User: Kanamycin kinase from Streptosporangiaceae presents a site where greasy side chains lie among arginines and acidic groups. How can a small binder cover the former while satisfying the charges?

The target sequence is MSIEVTYDERLRAVPADREAYAAMVGGLKADLARLDAEGAADPSEVFRLLRRVGFGLVVLGEHGEAVSHLERALLLAGESPAARTAVRINLADAHRHAGDLGRAEPLYLEALAIAPSDMRDFALQHLAKHRIDQNRLDEAESLLRETLELREAKGDPELIASTERALAHCRRHTENPD

The starting 74-residue minibinder is MSEEEKEKEKKKKILKKLYKIAKEILKLLRENAKEIGKEKSVELQIEVVRLMMKIEDAIEDISGEIVQYSPFGK

Predicted complex (target, then binder):
């Protein structure tokens, strides 16, 4: 689909078609504005939209705006470990994509520390991408090997392929350092 | 078994069925999204993604899970 994401040479989600993807995100932002105007919106519905808008804005490179929405989502996550894990990963990605690795790091580590078992692979994968951005390839590979074991147990071919691409990235740069 | 216990058990079975149906619909949409969107307008592709989002919401409402949303990162 024109509105899907692809992954660039830095393993970052980017739009396959920027204009089409921006139109999709624009529609989600309009939905959020409608819910905010209604005054009695379901907090779960607002939470889901904030995460979807925040992720979409990271993909579009609108990192400051993404952080704003994702900070709202974190407040709505309350004490749910699953919700807090999900939002912290999204927020950490926003900072990492903006180049603010210092702000990203504690968010990745906190997400991993509280991640439910069925979300551990996502917390590990995104922390590994952060380690790659830091040029800490041995640490990234260790995280990705555990990620791969978890995703193989889940049996999701697309998740497995994503982790295999990240592992290949680490091996390529280790074997051909520069 | 009381009438109240029978009603609760029937409701549990209905919710389990609805959860399984929602998961299967989402799986089919995700596996076929590329083909569904092929040669279709951007507007139709957005409606398919919105449908997937509604199914994700239903799964979360029934189960309490946090679904990894399409088109979220991997």
């Amino acid at each position: 689909m024109s509105i899907e994401v692809t992954y660039d040479e830095r393993l970052r989600a980017v739009p396959a078609d920027r204009e089409a993807y921006a139109a999709m995100v624009g529609g989600l932002k309009a939905d959020l504005a409608r819910l905010d105007a209604e005054g009695a919106a379901d907090p779960s519905e607002v939470f889901r939209l904030l995460r979807r808008v925040g992720f979409g804005l990271v993909v579009l490179g609108e990192h400051g705006e993404a952080v704003s929405h994702l900070e709202r989502a974190l407040l709505l996550a309350g004490e749910s470990p699953a919700a807090r894990t999900a939002v912290r990963i999204n927020l950490a990605d926003a900072h990492r994509h903006a180049g603010d690795l210092g702000r990203a790091e504690p968010l990745y580590l906190e997400a991993l520390a509280i991640a439910p078992s069925d979300m551990r692979d996502f917390a590990l994968q995104h922390l590994a991408k952060h380690r790659i951005d830091q040029n800490r390839l041995d640490e990234a590979e260790s995280l990705l090997r555990e990620t791969l074991e978890l995703r193989e147990a889940k049996g999701d071919p697309e998740l497995i392929a994503s982790t295999e691409r990240a592992l290949a990235h680490c091996r390529r740069h280790t074997e051909n350092p520069d | 078994m009381s009438e109240e216990e029978k009603e609760k058990e029937k409701k549990k079975k209905i919710l389990k069925k609805l959860y399984k149906i929602a998961k299967e619909i989402l799986k089919l949409l995700r596996e076929n999204a590329k083909e569904i969107g092929k040669e279709k307008s951007v507007e139709l592709q957005i409606e398919v993604v919105r449908l997937m989002m509604k199914i994700e919401d239903a799964i979360e409402d029934i189960s309490g899970e946090i679904v990894q949303y399409s088109p979220f990162g991997k």

Advisor: It has to match each patch in shape and chemistry, here mainly using its second helix and the tail loop that follows. All structures and binding effects discussed here are computed predictions, not laboratory measurements. Each candidate makes changes to the parent sequence, the best binder so far.

User: Do tyrosine in place of Phe72 and glycine in place of Lys74 leave binding intact?

Advisor: No, predicted binding suffers badly, and no reliable pose emerges. In the parent's tail, Phe72 rests on target Arg51 and Phe55, while Lys74 pairs with target Glu158. The added hydroxyl may fit poorly, or glycine may loosen the tail.

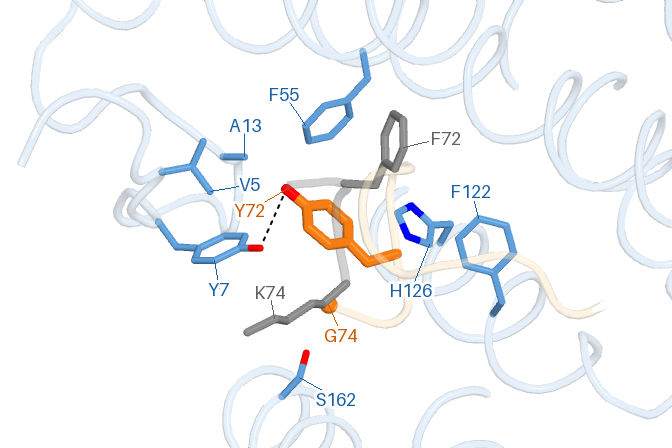
Tyr72 and Gly74 near target Tyr7, Phe55 and Ser162, with old side chains gray, new ones orange and target residues blue. These views use one predicted model apiece and draw its polar contacts as dashes; the text follows the consensus of the predictions, so the two can differ.

User: Consider tyrosine in place of Met53 and glutamate in place of Ser63. Do they raise, lower or preserve binding?

Advisor: They raise predicted binding, giving a new parent sequence. Both sit in the second helix. Tyr53 keeps methionine's contacts with target Leu28 and Arg52, and position 63 makes no lasting contact either way. The ring may suit that surface, but the pose also shifts, pairing binder Arg30 with target Glu4, so the credit is uncertain.

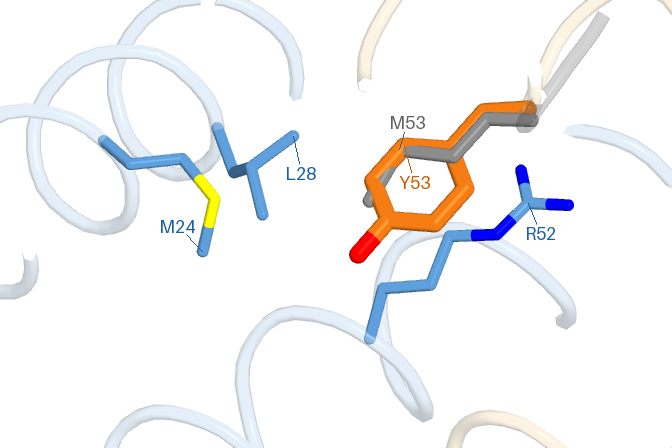
Tyrosine in place of Met53, beside target Met24, Leu28 and Arg52.

User: Is it true that glutamine in place of Glu65 and arginine in place of Lys74 would leave binding unaffected?

Advisor: No, binding is expected to drop. Arg74 keeps the salt bridge to target Glu158, while Gln65, in the tail, gives up a faint touch on target Ala82. These small differences don't clearly explain the loss.

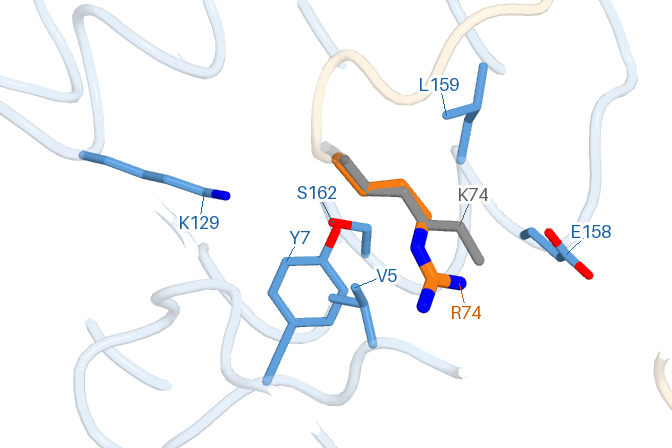
Arginine in place of Lys74, near target Tyr7, Glu158 and Ser162.

User: Should I prioritize tyrosine in place of Arg50, glutamine in place of Glu56, alanine in place of Ile66 and histidine in place of Lys74?

Advisor: Yes, predicted binding rises, and this becomes the parent sequence. In the second helix, Arg50 pairs with target Asp31 but lies near the like-charged Arg34. Tyr50 instead covers target Met24 and Leu28 and hydrogen-bonds to the Met24 backbone, plausibly a better match. Gln56 gives up a salt bridge to target Arg52, and Ala66 keeps touching target Ala82 and Ala83. His74 loses target Glu158, which binder Lys23 picks up. No single change can claim the gain.

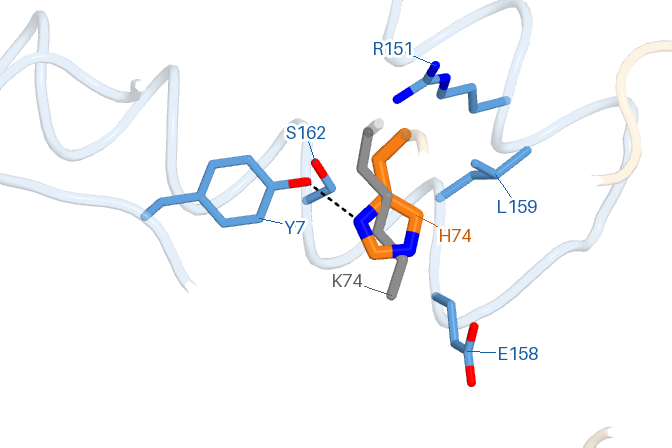
Histidine in place of Lys74, near target Arg151, Glu158, Leu159 and Ser162.

User: Does binding survive arginine in place of Lys38, lysine in place of Ile46, arginine in place of Tyr53 and proline in place of Ala66?

Advisor: No, predicted binding falls sharply, with no dependable pose. The parent's Lys38 and Ala66 touch target Met1 and Ala82, respectively. Its Ile46 covers target Ile3, Ala23 and Met24, and Tyr53 lies against Leu28 and Arg52. Putting positive charges on those greasy residues and beside an arginine is a likely problem.

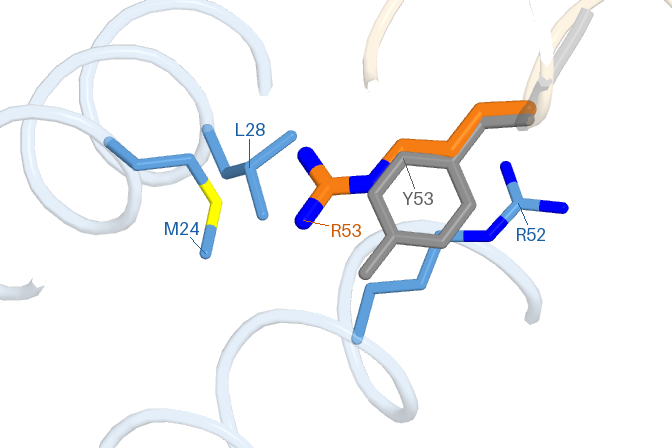
Arginine in place of Tyr53, overlaid on the parent's pose beside target Met24, Leu28 and Arg52.

User: Consider serine in place of Gly64 and leucine in place of Gly73. Which way does binding move?

Advisor: Down, in the prediction. Tail position 64 stays free of lasting contact. Leu73 reaches target Ile89 and Phe122, where glycine only grazes Phe55, but binder Phe72 leaves target Val5 and Tyr21. The added bulk may pull that ring out of place.

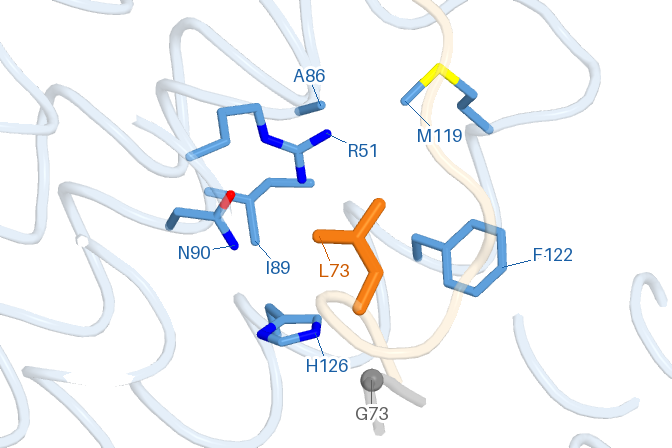
Leucine in place of Gly73, near target Ile89, Asn90 and Phe122.

User: Is it true that glutamate in place of Arg30 and phenylalanine in place of Asp57 would make no difference?

Advisor: No, modelled binding drops steeply. Glu30, in the first helix, puts a negative charge beside target Glu4. Phe57, in the second, still touches target Arg48 and Arg52 but cannot form aspartate's salt bridges with them. Both changes spoil a charge match, so either could be responsible.

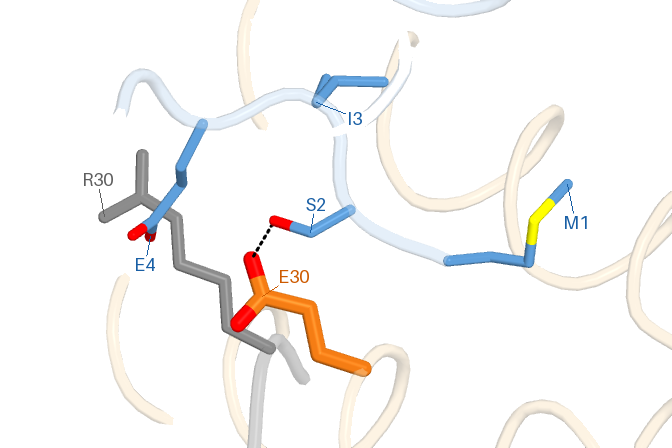
Glutamate in place of Arg30, beside target Met1, Ser2, Ile3 and Glu4.

User: Should I prioritize leucine in place of Ala33, phenylalanine in place of Tyr50, phenylalanine in place of Glu65 and methionine in place of Phe72?

Advisor: No, predicted binding falls. The pose shifts, and Leu33, in the first helix, loses alanine's slight contact with target Met1. Phe50 lacks the hydroxyl that bonds to target Met24. Phe65 gains contacts around target Ala86, but Met72 moves there too, abandoning target Ile3, Val5, Tyr21, Met24 and Phe55. The new packing apparently fails to compensate.

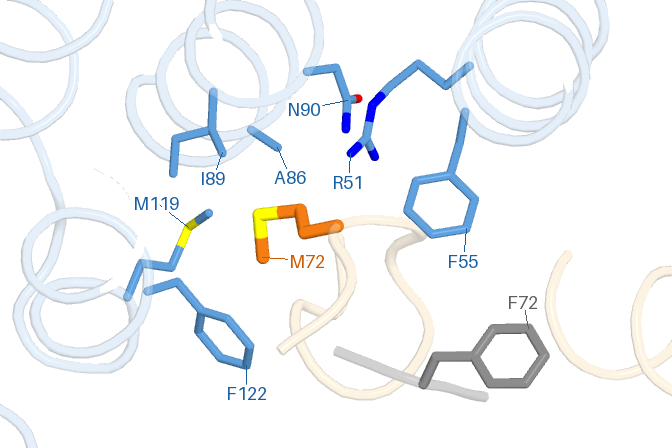
Methionine in place of Phe72, with the parent overlaid on the new pose, near target Phe55, Ala86, Met119 and Phe122.

User: Do histidine in place of Arg30 and glycine in place of Asp61 leave binding intact?

Advisor: No, they impair predicted binding. As the pose shifts, His30 hydrogen-bonds to the backbone of target Met1 and Ser2 but no longer reaches Glu4. Gly61 forfeits a salt bridge to target Arg48 and may also loosen the end of the second helix.

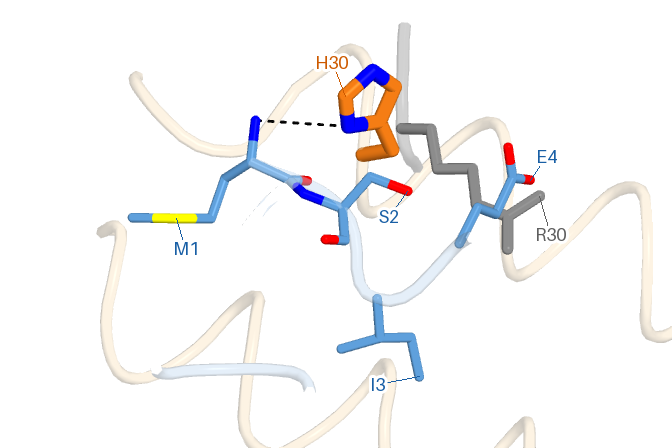
Histidine in place of Arg30, beside target Met1, Ser2 and Glu4.

User: Consider aspartate in place of Ile62. Does it raise, lower or preserve binding?

Advisor: It lowers predicted binding. Neither residue holds a contact with the target, yet binder Asp57 loses its backbone hydrogen bond to target Arg48, and Glu65 leaves target Ala82. Aspartate favors helices less, so it may unsettle this end of the second helix.

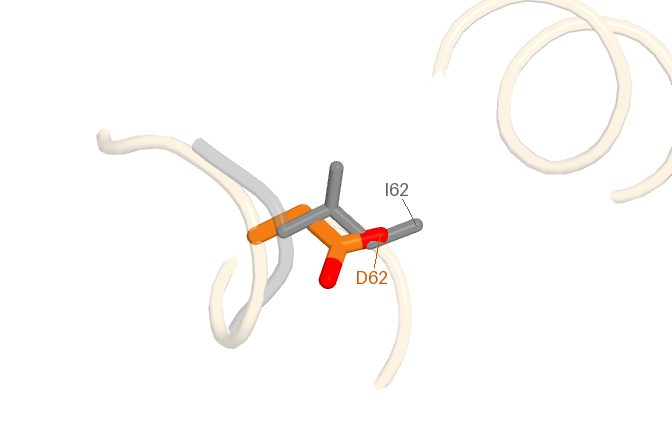
Aspartate in place of Ile62, with no target residue close enough to draw.

User: Is it true that leucine in place of Val49 would leave binding unaffected?

Advisor: No, binding is expected to drop. Both residues touch target Ile3 and Met24 from the second helix, but neighboring Tyr50 now leaves Met24 and hydrogen-bonds to target Asp31 instead. The larger side chain probably crowds a snug spot.

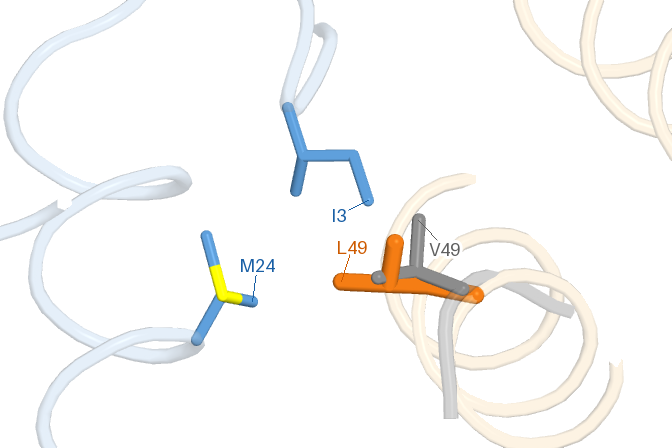
Leucine in place of Val49, against target Ile3 and Met24.

User: Should I prioritize histidine in place of Gln68?

Advisor: There is no particular reason to, as predicted binding is about the same, and the parent sequence stays. This tail position keeps target Met119 and trades Phe122 for Asp118, apparently an even exchange.

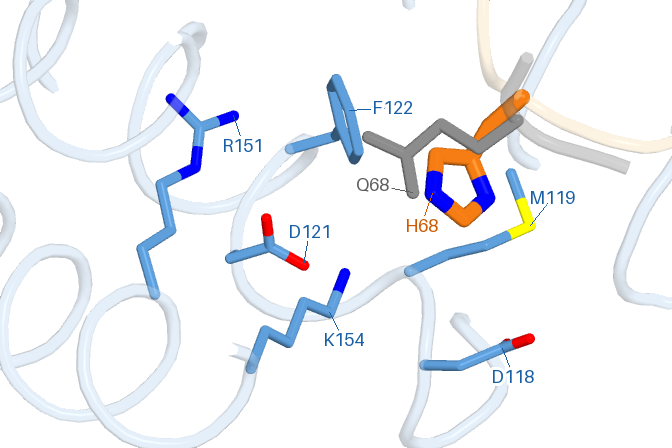
Histidine in place of Gln68, near target Asp118, Met119 and Phe122.

User: Do proline in place of Val42, methionine in place of Tyr53, lysine in place of Glu65 and valine in place of Gln68 leave binding intact?

Advisor: No, predicted binding is far weaker, and the pose shifts. Pro42 loses valine's contact with target Ala20 and may distort the second helix. Met53 and Val68 keep their predecessors' partners, while Lys65 trades target Ala82 for a salt bridge to Asp118. Proline is a reasonable suspect, though it is not tested alone.

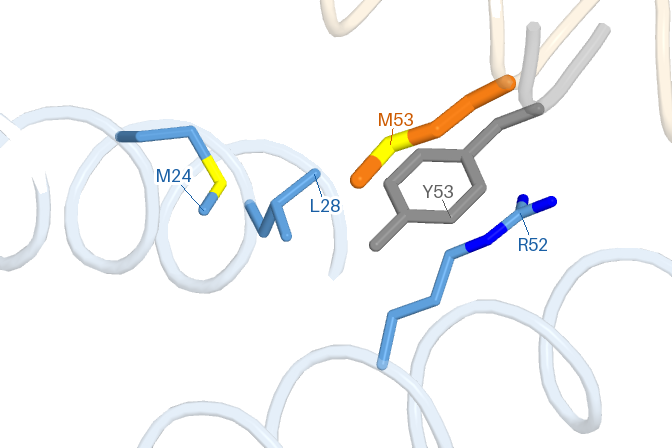
Methionine in place of Tyr53, beside target Met24, Leu28 and Arg52.

User: Consider leucine in place of Glu65. What happens to binding?

Advisor: Predicted binding falls a long way. Leucine loses glutamate's contact with target Ala82, and binder Gln68 and Arg30 slip off target Phe122 and Glu4, respectively. Glutamate may help position the tail, but the contacts don't fully explain so large an effect.

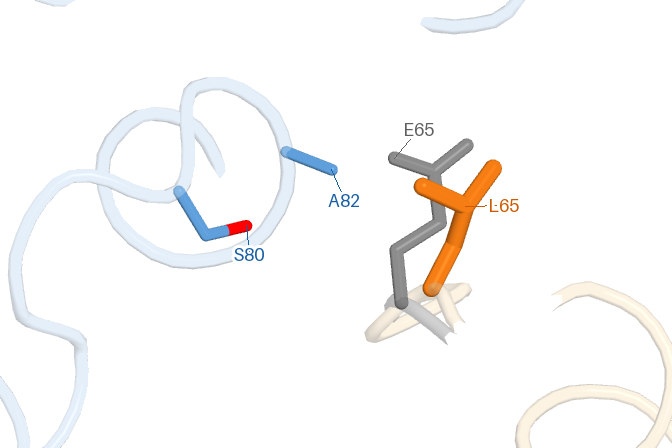
Leucine in place of Glu65, near target Ser80 and Ala82.

User: Is binding unaffected by glutamine in place of Arg30, glutamine in place of Ile46, methionine in place of Tyr50 and lysine in place of Tyr53?

Advisor: No, predicted binding drops heavily, and no trustworthy pose appears. The parent's Arg30 lies against target Ser2 and Glu4, while the other three cover the greasy stretch of target Ile3, Met24 and Leu28. Losing both rings and adding polar groups there probably undermines the interface.

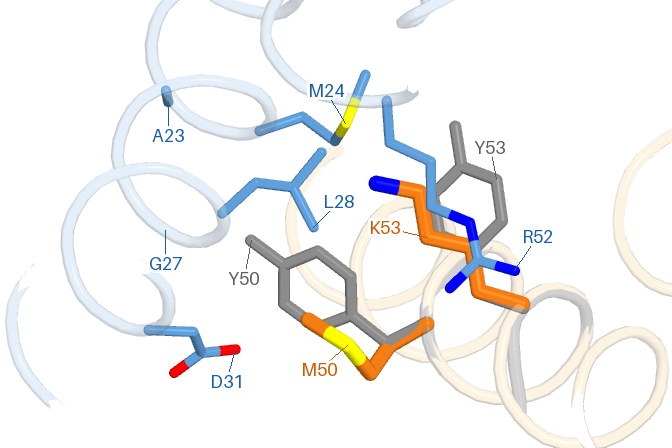
Lysine in place of Tyr53 and methionine in place of Tyr50, overlaid on the parent's pose near target Met24, Leu28 and Arg52.

User: Should I prioritize leucine in place of Ala33, serine in place of Tyr50, tryptophan in place of Glu60 and tryptophan in place of Ala66?

Advisor: No, modelled binding is much poorer. Leu33 does settle against target Met1, but Ser50 no longer reaches target Met24 or Leu28. Trp60, in the second helix, replaces a salt bridge to target Arg48 with packing alone. Trp66 only brushes target Ala82, where alanine touches both it and Ala83. Several of these losses may add up.

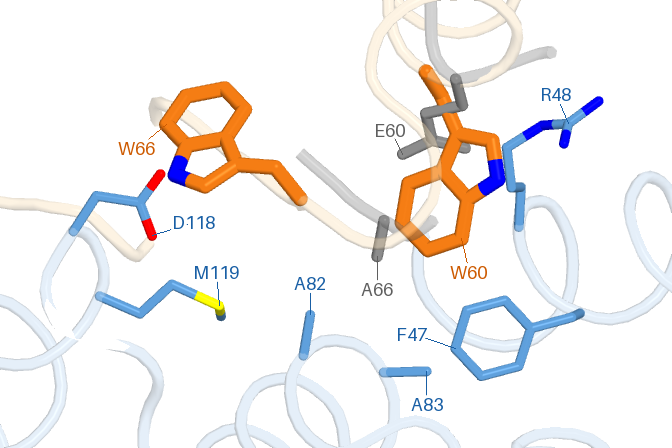
Tryptophan in place of Ala66 and of Glu60, near target Arg48, Ala82 and Ala83.

User: Does glutamate in place of Ala33 leave binding intact?

Advisor: Yes, and it improves predicted binding, so it is carried forward. Alanine hardly reaches target Met1, whereas glutamate lies against Met1 and Ser2 and hydrogen-bonds to their backbone and to the serine side chain. Binder Arg30 also gains a hydrogen bond to the backbone of target Ile3. The carboxylate probably helps by accepting hydrogen bonds from the start of the target chain.

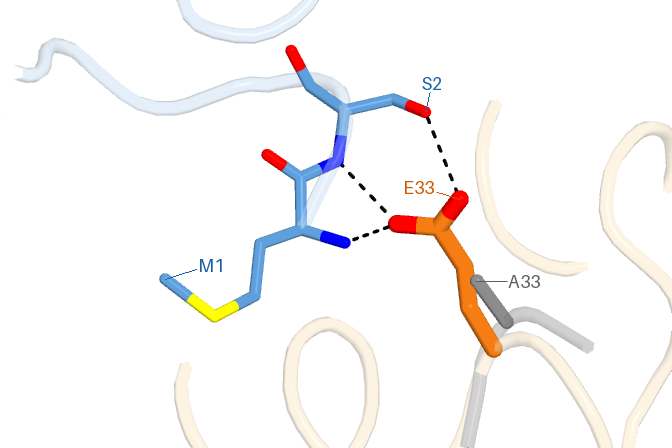
Glutamate in place of Ala33, beside target Met1 and Ser2.

User: Which design is best overall, and what does this target want?

Advisor: That last candidate is best, with a confidently modelled interface and far better predicted binding than the starting design. It carries Glu33, Tyr50, Tyr53, Gln56, Glu63, Ala66 and His74.

Its sequence is MSEEEKEKEKKKKILKKLYKIAKEILKLLRENEKEIGKEKSVELQIEVVYLMYKIQDAIEDIEGEAVQYSPFGH

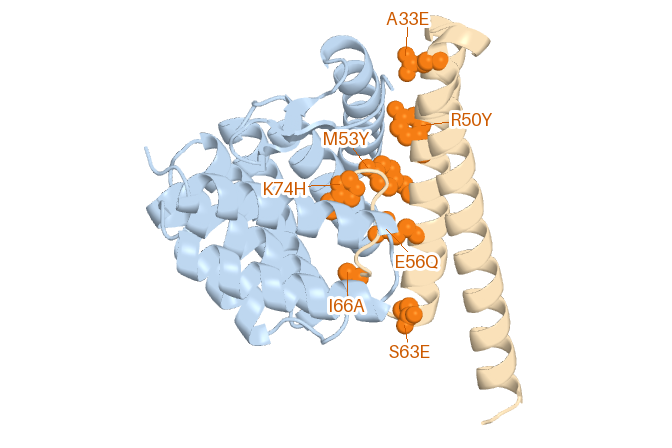
The final complex, with the target pale blue, the binder pale orange and side chains that differ from the start as orange spheres.

The predictions favor a nonpolar center with matched polar edges. Binder Val42, Ile46, Tyr50 and Tyr53 cover target Ile3, Ala20, Met24 and Leu28, and Phe72 sits among target Val5, Tyr21 and Phe55. Acidic residues at binder positions 57, 60 and 61 meet target Arg48, with Asp57 also reaching Arg52. Binder Arg30 and Glu33 hold the start of the target chain, while Lys23 and Lys38 pair with target Glu158 and Asp17.

On the binder, single changes support glutamate at 33 and argue against leucine at 49 or 65 and aspartate at 62. Less certainly, since these come from combined changes, the predictions disfavor charges at 46 and 53, proline at 42, bulk at 73, replacing Phe72, and removing the acids that face the target's arginines.